Interviewer: The target is a GntR family transcriptional regulator from Geodermatophilus obscurus.

Target sequence: MWQVVTTFRPHTMQVAVLQELRRRIHDGELRPGTVIRVDAVAGALGVSRMPVREARMILEGEGLVTHRPHVGFTVPSLTAEELEEIYFIRALLEDEALRRALENTTDADRAAAREACRAAEEALHHGQVNAFSDNGRRFHEALLVPCHMPRLLRQLAGAQLGTCPPTDTPTGRP

Starting minibinder: MDDDDDDKKKEFFNKILRKFRELYELILDKLDEAFEVLEDIRSGDDEEAEKKYEELFEQLKNEFEEILRQQREKGVYIF

Predicted structure:
């Protein structure tokens, strides 16, 4: 009994695929307009189709992937005007979250924000862009989580309002 | 892409990241001030403390919005 080896293929494969696709979209490796083909992604990542399909469904709910009739599932393209609208909505939601958070901020929340800032500085000294981004998220969360509005925070974190990838190259300047 | 282009992209991002770190520290300074003022408000009715709190809130709001503005202008989604 104590020798039974439980081999569990955890749902973390779905999480790993999801995180990797988010990263590639965020970093611009999957550019706006790119078609997300389940078979191609599964082959490239060395996984079965199921975790890829589930990650795609989550990405679609987050707005990082959209279904286009006769094309398939693509990384959406935002115009400059749509991006401005996203940042306008974000500012409105963040202003309210900040006001409420200041009333509930604890010593632990402030310490978490300072630690995230320190860790972001360390990441910058080592040229670690992903670690800097991770600690930027922790900083932002530590400041806003005390608003105690989890639905609002979920909207801010979602790709539609928070981590939406850059639009295509209308800026055109490398 | 060759490695030279990747190095130039990293240096560009590092310059942007330094700006974001500076904004983080400004926000932390304003947060500390706001928390101290909130403690004064909780300890008693102090109209001057409430006015100072609103001023600090506006400054914090402006710093948060500056982060969003920098993300928009640079086309970079750090968080």
């Amino acid at each position: 009994m104590w020798q039974v080896v439980t081999t569990f293929r955890p749902h973390t494969m779905q999480v790993a695929v999801l995180q990797e696709l988010r990263r590639r979209i965020h970093d611009g490796e999957l550019r706006p307009g790119t078609v997300i083909r389940v078979d191609a992604v599964a082959g490239a990542l060395g996984v079965s189709r199921m975790p890829v399909r589930e990650a795609r469904m989550i990405l679609e709910g987050e707005g990082l992937v959209t279904h286009r009739p006769h094309v398939g599932f693509t990384v959406p393209s935002l115009t400059a005007e749509e991006l401005e609208e996203i940042y306008f909505i974000r500012a409105l939601l963040e202003d309210e979250a900040l006001r409420r958070a200041l009333e509930n901020t604890t010593d632990a929340d402030r310490a978490a924000a300072r630690e995230a800032c320190r860790a972001a500085e360390e990441a910058l000294h080592h040229g670690q862009v992903n670690a800097f981004s991770d600690n930027g998220r922790r900083f932002h969360e530590a400041l806003l989580v005390p608003c105690h509005m989890p639905r609002l925070l979920r909207q801010l974190a979602g790709a539609q309002l928070g981590t939406c990838p850059p639009t295509d190259t209308p800026t055109g300047r490398p | 892409m060759d490695d030279d282009d990747d190095d130039k992209k990293k240096e560009f991002f590092n310059k942007i990241l330094r700006k974001f770190r500076e904004l983080y520290e400004l926000i932390l300074d304003k947060l500390d001030e706001a928390f101290e003022v909130l403690e004064d408000i909780r300890s008693g009715d102090d109209e001057e403390a409430e006015k100072k709190y609103e001023e600090l809130f506006e400054q914090l709001k402006n710093e948060f919005e500056e982060i969003l503005r920098q993300q928009r202008e640079k086309g970079v989604y750090i968080f």

Designer: All structures and binding outcomes here are computed predictions, not laboratory measurements.

Interviewer: The first candidate changes the binder's Tyr53 to Leu and Ile78 to Leu. What happens?

Designer: It is predicted to bind worse, so the starting design remains the parent. There, Tyr53 on helix 2 touches the target's Leu102, while Ile78 in the tail loop meets its Phe132 and Ser133. The candidate has no reliable placement, and neither mutation can be singled out.

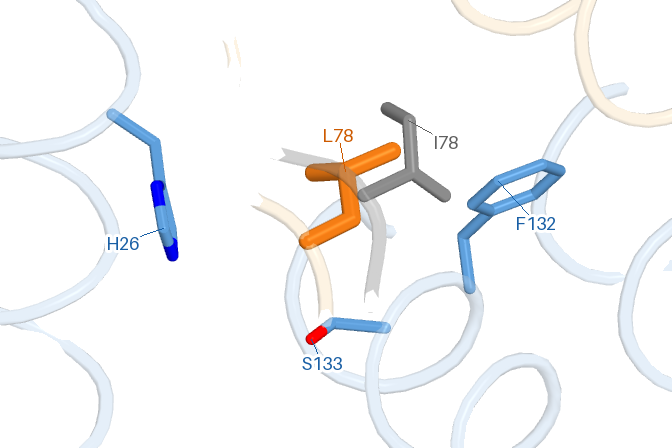
Ile78 to Leu, with the old side chain gray, the new one orange, and target residues His26, Phe132 and Ser133 blue. Only one of the repeated predictions is pictured each time, with dashes for its possible hydrogen bonds; the text follows the consensus of the predictions, so the two can differ.

Interviewer: What about Phe13 to Tyr with Leu28 to Glu, both on helix 1?

Designer: Predicted affinity is lower, again without a trustworthy pose. The parent's Phe13 touches target Val129, and its Leu28 nestles among target Ala113, Arg114, Cys117 and Phe139. Burying a charge in that mostly greasy pocket could be costly, but the mutations come together.

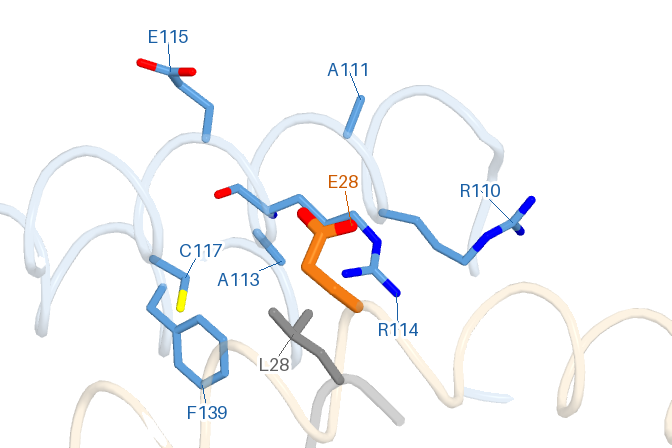
Leu28 to Glu, overlaid on the earlier pose, near target Ala113, Arg114, Cys117 and Phe139.

Interviewer: And Arg21 to Leu, on the same helix?

Designer: This is predicted to bind far better and becomes the parent. Leucine keeps arginine's contact with target Glu121 and adds Phe132, which the binder's Tyr24 now reaches too. Despite the nearby acid, the site seems to favor a hydrophobic side chain.

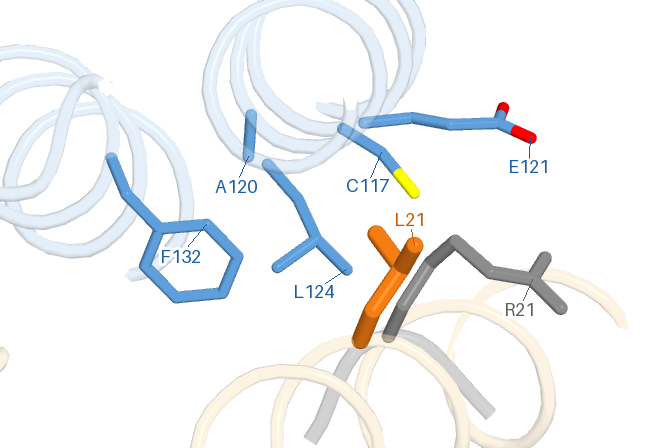
Arg21 to Leu beside target Glu121 and Phe132.

Interviewer: How does Phe13 to Ile fare?

Designer: Predicted affinity is about the same, so the parent stays. Phenylalanine here touches target Asp27, whereas isoleucine touches Gly172. Such changeable partners suggest that this position has no fixed pocket.

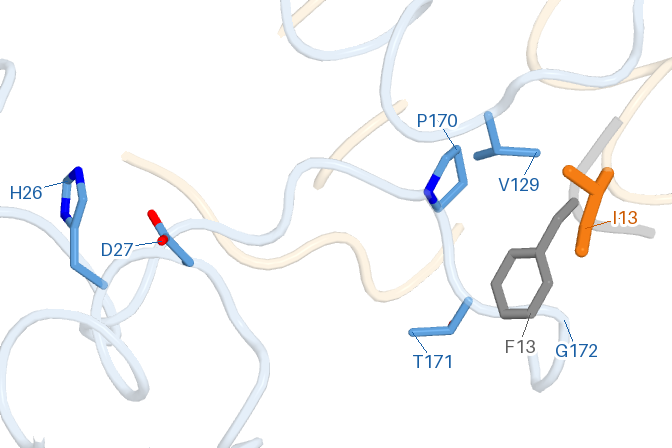
Phe13 to Ile with target Asp27, Val129 and Gly172.

Interviewer: What about Phe79 to Trp, at the tip of the tail?

Designer: Predicted binding hardly changes, and phenylalanine stays. The larger ring still meets target Arg90, Arg137 and His140 but loses Gly136, while the binder's Tyr24 loses target Phe132. Extra bulk brings no evident benefit.

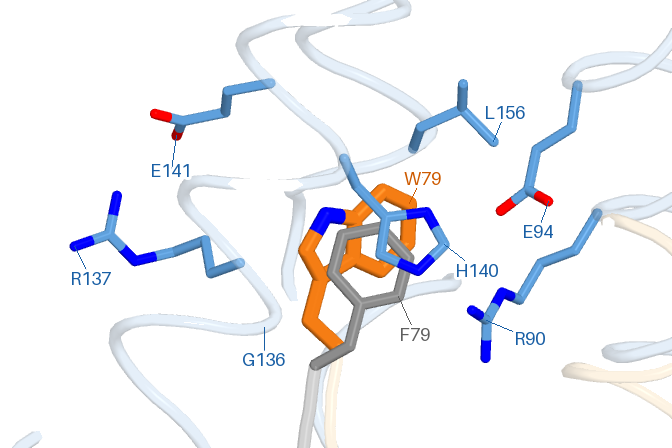
Phe79 to Trp among target Arg90, Gly136, Arg137 and His140.

Interviewer: And Tyr24 to Phe, on helix 1?

Designer: Predicted affinity is higher, making this the parent. The ring stays against target Gly136 and Phe139, though it leaves Phe132. The binder's Ile27 now reaches target Leu143, and its Gln71 and Ile78 gain hydrogen bonds to target Tyr87 and Arg137, respectively. Removing the hydroxyl may let this hydrophobic face settle more comfortably.

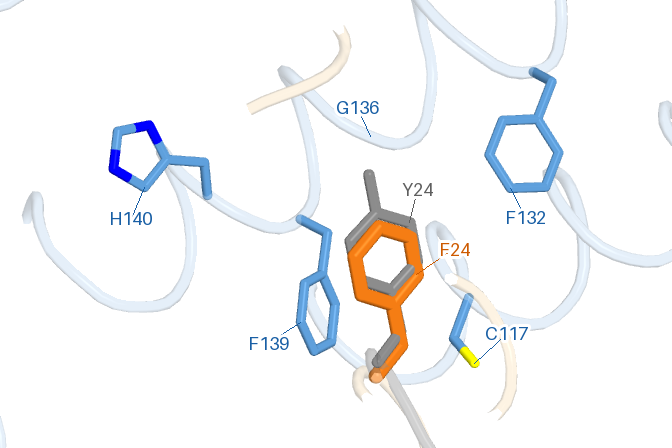
Tyr24 to Phe beside target Phe132, Gly136 and Phe139.

Interviewer: What does Phe35 to Tyr do, further along that helix?

Designer: The candidate is predicted to bind about equally well and is set aside. The ring still lies against target Arg110, and its hydroxyl hydrogen-bonds to Asp107. That bond may merely replace one with water.

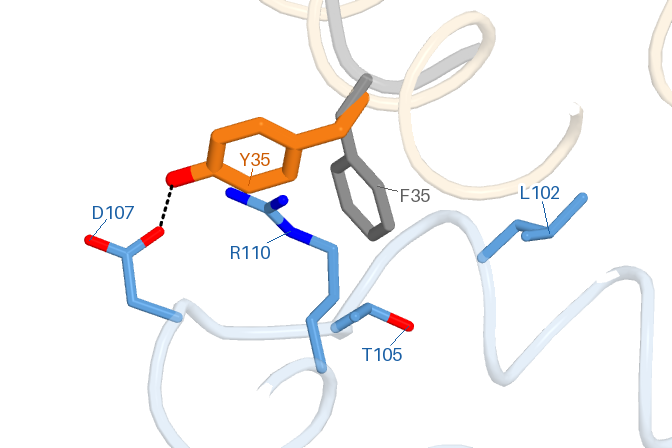
Phe35 to Tyr with target Asp107 and Arg110.

Interviewer: And Glu25 to Lys, also on helix 1?

Designer: Predicted affinity holds level, so glutamate stays. Lysine turns a like-charge encounter with target Glu121 into a salt bridge. Water may screen this pairing enough that it matters little.

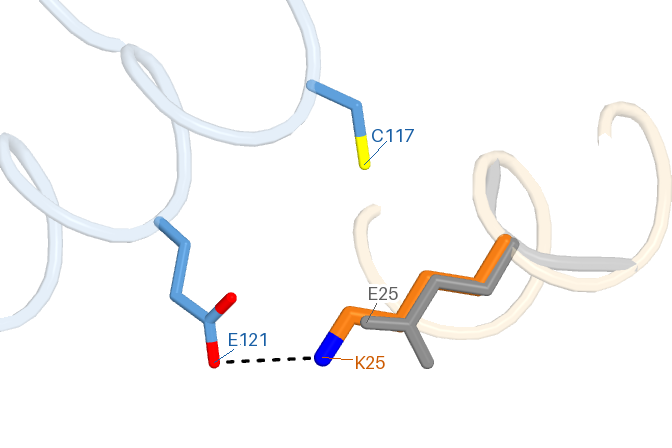
Glu25 to Lys near target Cys117 and Glu121.

Interviewer: What about Val76 to Ile, in the tail?

Designer: There is no real change in predicted binding, and the parent stands. Valine only grazes target Pro166, and isoleucine finds no lasting partner, so the added carbon apparently has little to do.

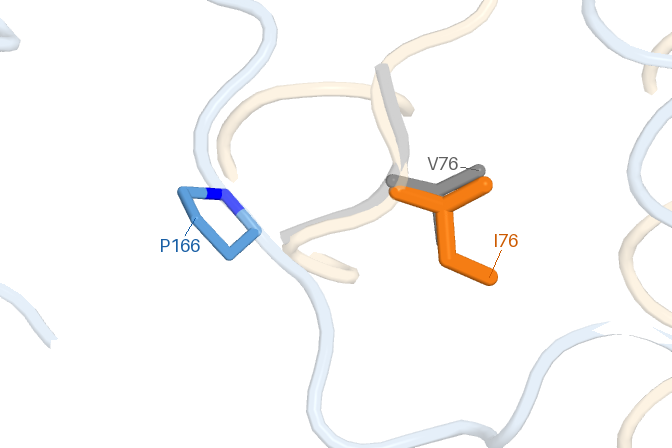
Val76 to Ile near target Pro166.

Interviewer: And Arg72 to Lys, late in helix 2?

Designer: Predicted affinity is similar, and arginine remains. It lies along target Leu83 and Tyr87, while lysine instead forms a salt bridge with Glu84. The exchange looks roughly even.

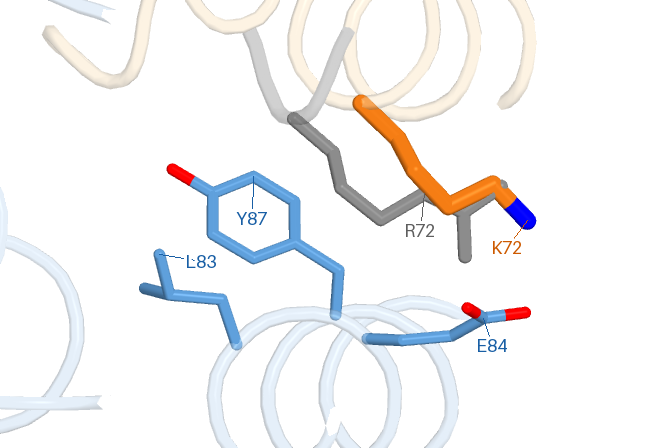
Arg72 to Lys with target Leu83, Glu84 and Tyr87.

Interviewer: How about Tyr53 to Ile?

Designer: That is predicted to bind far worse. Tyrosine only brushes target Leu102, and isoleucine brushes Arg99, yet the whole binder shifts. Its Phe20, Ile27 and Leu31 lose target Phe132, Leu143 and Arg110, respectively, as other contacts form. Position 53's faint contacts cannot explain this; tyrosine may support the binder's own helical arrangement.

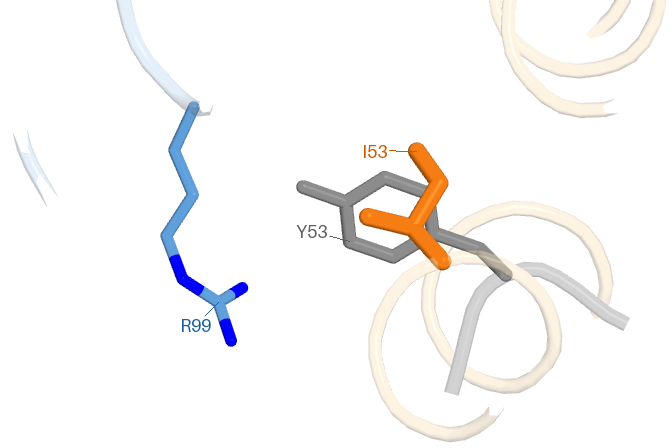
Tyr53 to Ile near target Arg99, with the old binder overlaid on the new pose.

Interviewer: What happens with Leu68 to Arg on helix 2, plus Tyr77 to Glu in the tail?

Designer: The pair is predicted to bind better, and both enter the parent. Arg68 keeps leucine's contacts with target Tyr87 and Ala91, gives up Arg90, and forms salt bridges with Glu94 and Asp95. Tyr77 rests against target Thr163 and Cys164, whereas Glu77 touches Gln160 and Thr163 and pairs with Arg90. Complementary charges plausibly help, though the credit cannot be divided.

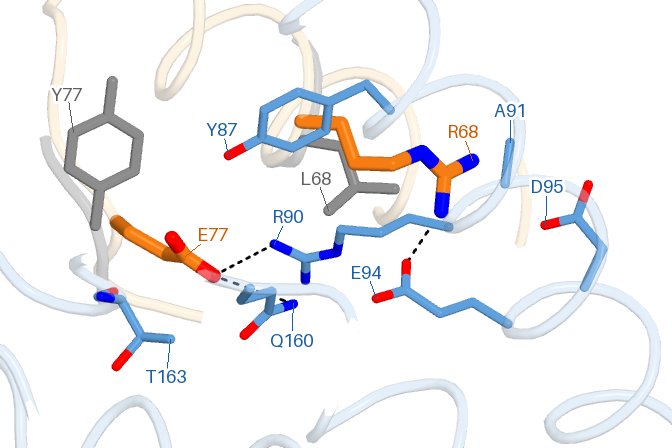
Leu68 to Arg and Tyr77 to Glu around target Arg90, Glu94, Asp95 and Thr163.

Interviewer: And Phe79 to Tyr?

Designer: Predicted affinity is lower, so phenylalanine stays. In this parent it sits against target Phe139, His140 and Leu143, with a backbone hydrogen bond to Arg90. Tyrosine keeps His140 and picks up Gly136 but loses the rest. Its hydroxyl may keep the ring from seating among the hydrophobic residues.

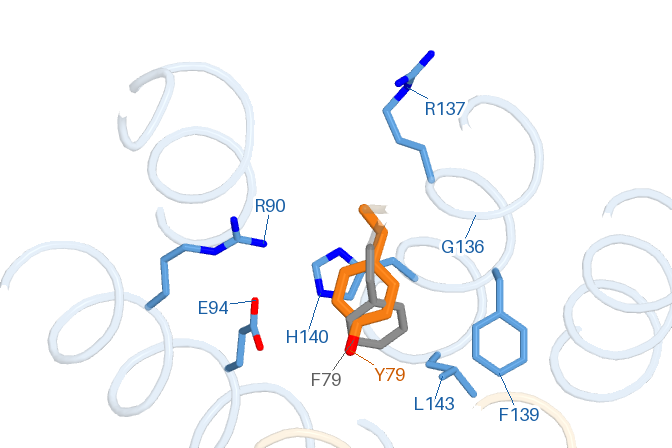
Phe79 to Tyr among target Arg90, Gly136, Phe139, His140 and Leu143.

Interviewer: What about Asp32 to Glu, on helix 1?

Designer: Predicted binding is essentially unchanged, and aspartate is retained. Both acids form salt bridges with target Arg110 and Arg114, whose flexible side chains can presumably accommodate either length.

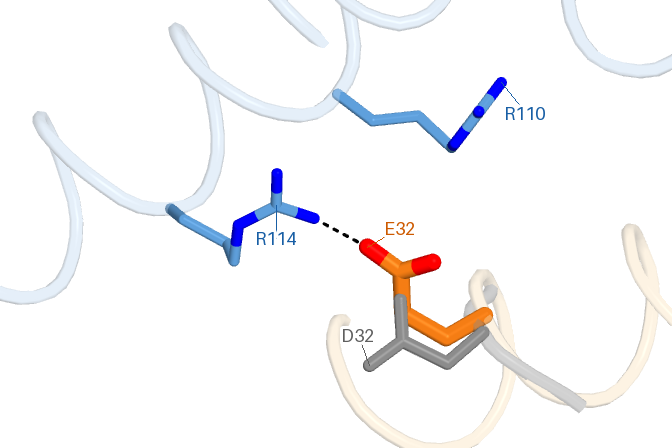
Asp32 to Glu beside target Arg110 and Arg114.

Interviewer: And Phe57 to Tyr on helix 2, together with Phe79 to His?

Designer: This candidate is predicted to bind worse and is dropped. Tyr57 preserves contacts with target Leu98, Arg99 and Leu102 and adds a hydrogen bond to Asp95's backbone. His79 hydrogen-bonds to target Gln160 but loses Phe139, Leu143 and the bond to Arg90. Those losses resemble Tyr79's, making histidine the likelier cause, although it is not isolated.

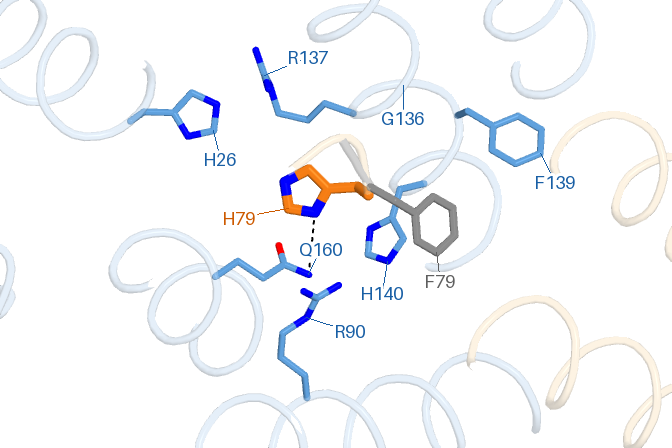
Phe79 to His with target Arg90, Phe139, His140 and Gln160.

Interviewer: What about Phe12 to Val with Leu38 to Met, both on helix 1?

Designer: Predicted affinity barely moves, so neither is kept. Phe12 touches target Pro170, Leu38 skims target Leu102 and Glu103, and neither replacement holds a consistent contact. Both positions appear peripheral.

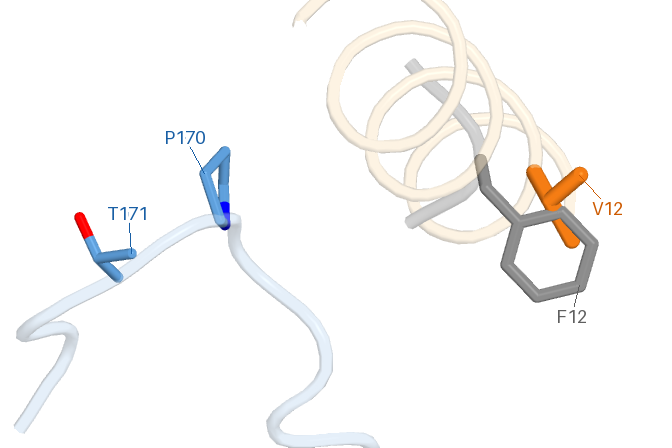
Phe12 to Val near target Pro170 and Thr171.

Interviewer: Which design comes out best overall?

Designer: The one carrying Arg21 to Leu, Tyr24 to Phe, Leu68 to Arg and Tyr77 to Glu. It is predicted to bind far better than the start, with a confidently modelled interface.

Final sequence: MDDDDDDKKKEFFNKILRKFLELFELILDKLDEAFEVLEDIRSGDDEEAEKKYEELFEQLKNEFEEIRRQQREKGVEIF

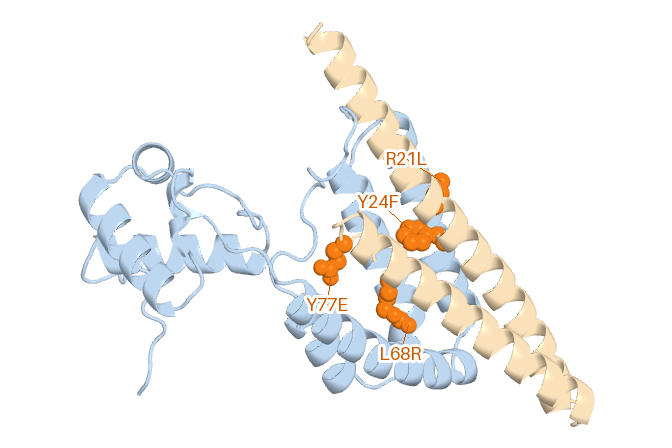
The final complex, with the target pale blue, the binder pale orange and side chains that differ from the start as orange spheres.

Interviewer: What does this target want from a binder?

Designer: The predictions favor a hydrophobic core flanked by matching charges. On helix 1, Leu17, Phe20, Leu21, Phe24, Ile27 and Leu28 cover the target surface around Phe132 and Phe139, with leucine preferred over arginine at 21 and phenylalanine over tyrosine at 24. On helix 2, Phe57, Leu60 and Phe64 cover the patch around target Leu98 and Leu102. In the tail, Ile78 meets target Phe132, and Phe79 fits against Phe139, His140 and Leu143.

Around that core, the favored design has an acid at 32 facing target Arg110 and Arg114, Arg68 facing target Glu94 and Asp95, and Glu77 facing target Arg90. An extra salt bridge or hydrogen bond does not always raise predicted affinity, as positions 25 and 35 show. The predictions argue against tyrosine at 79 and against replacing Tyr53 with isoleucine, however slight its target contact. More tentatively, since they appear only in paired mutations, avoid histidine at 79 and glutamate at 28.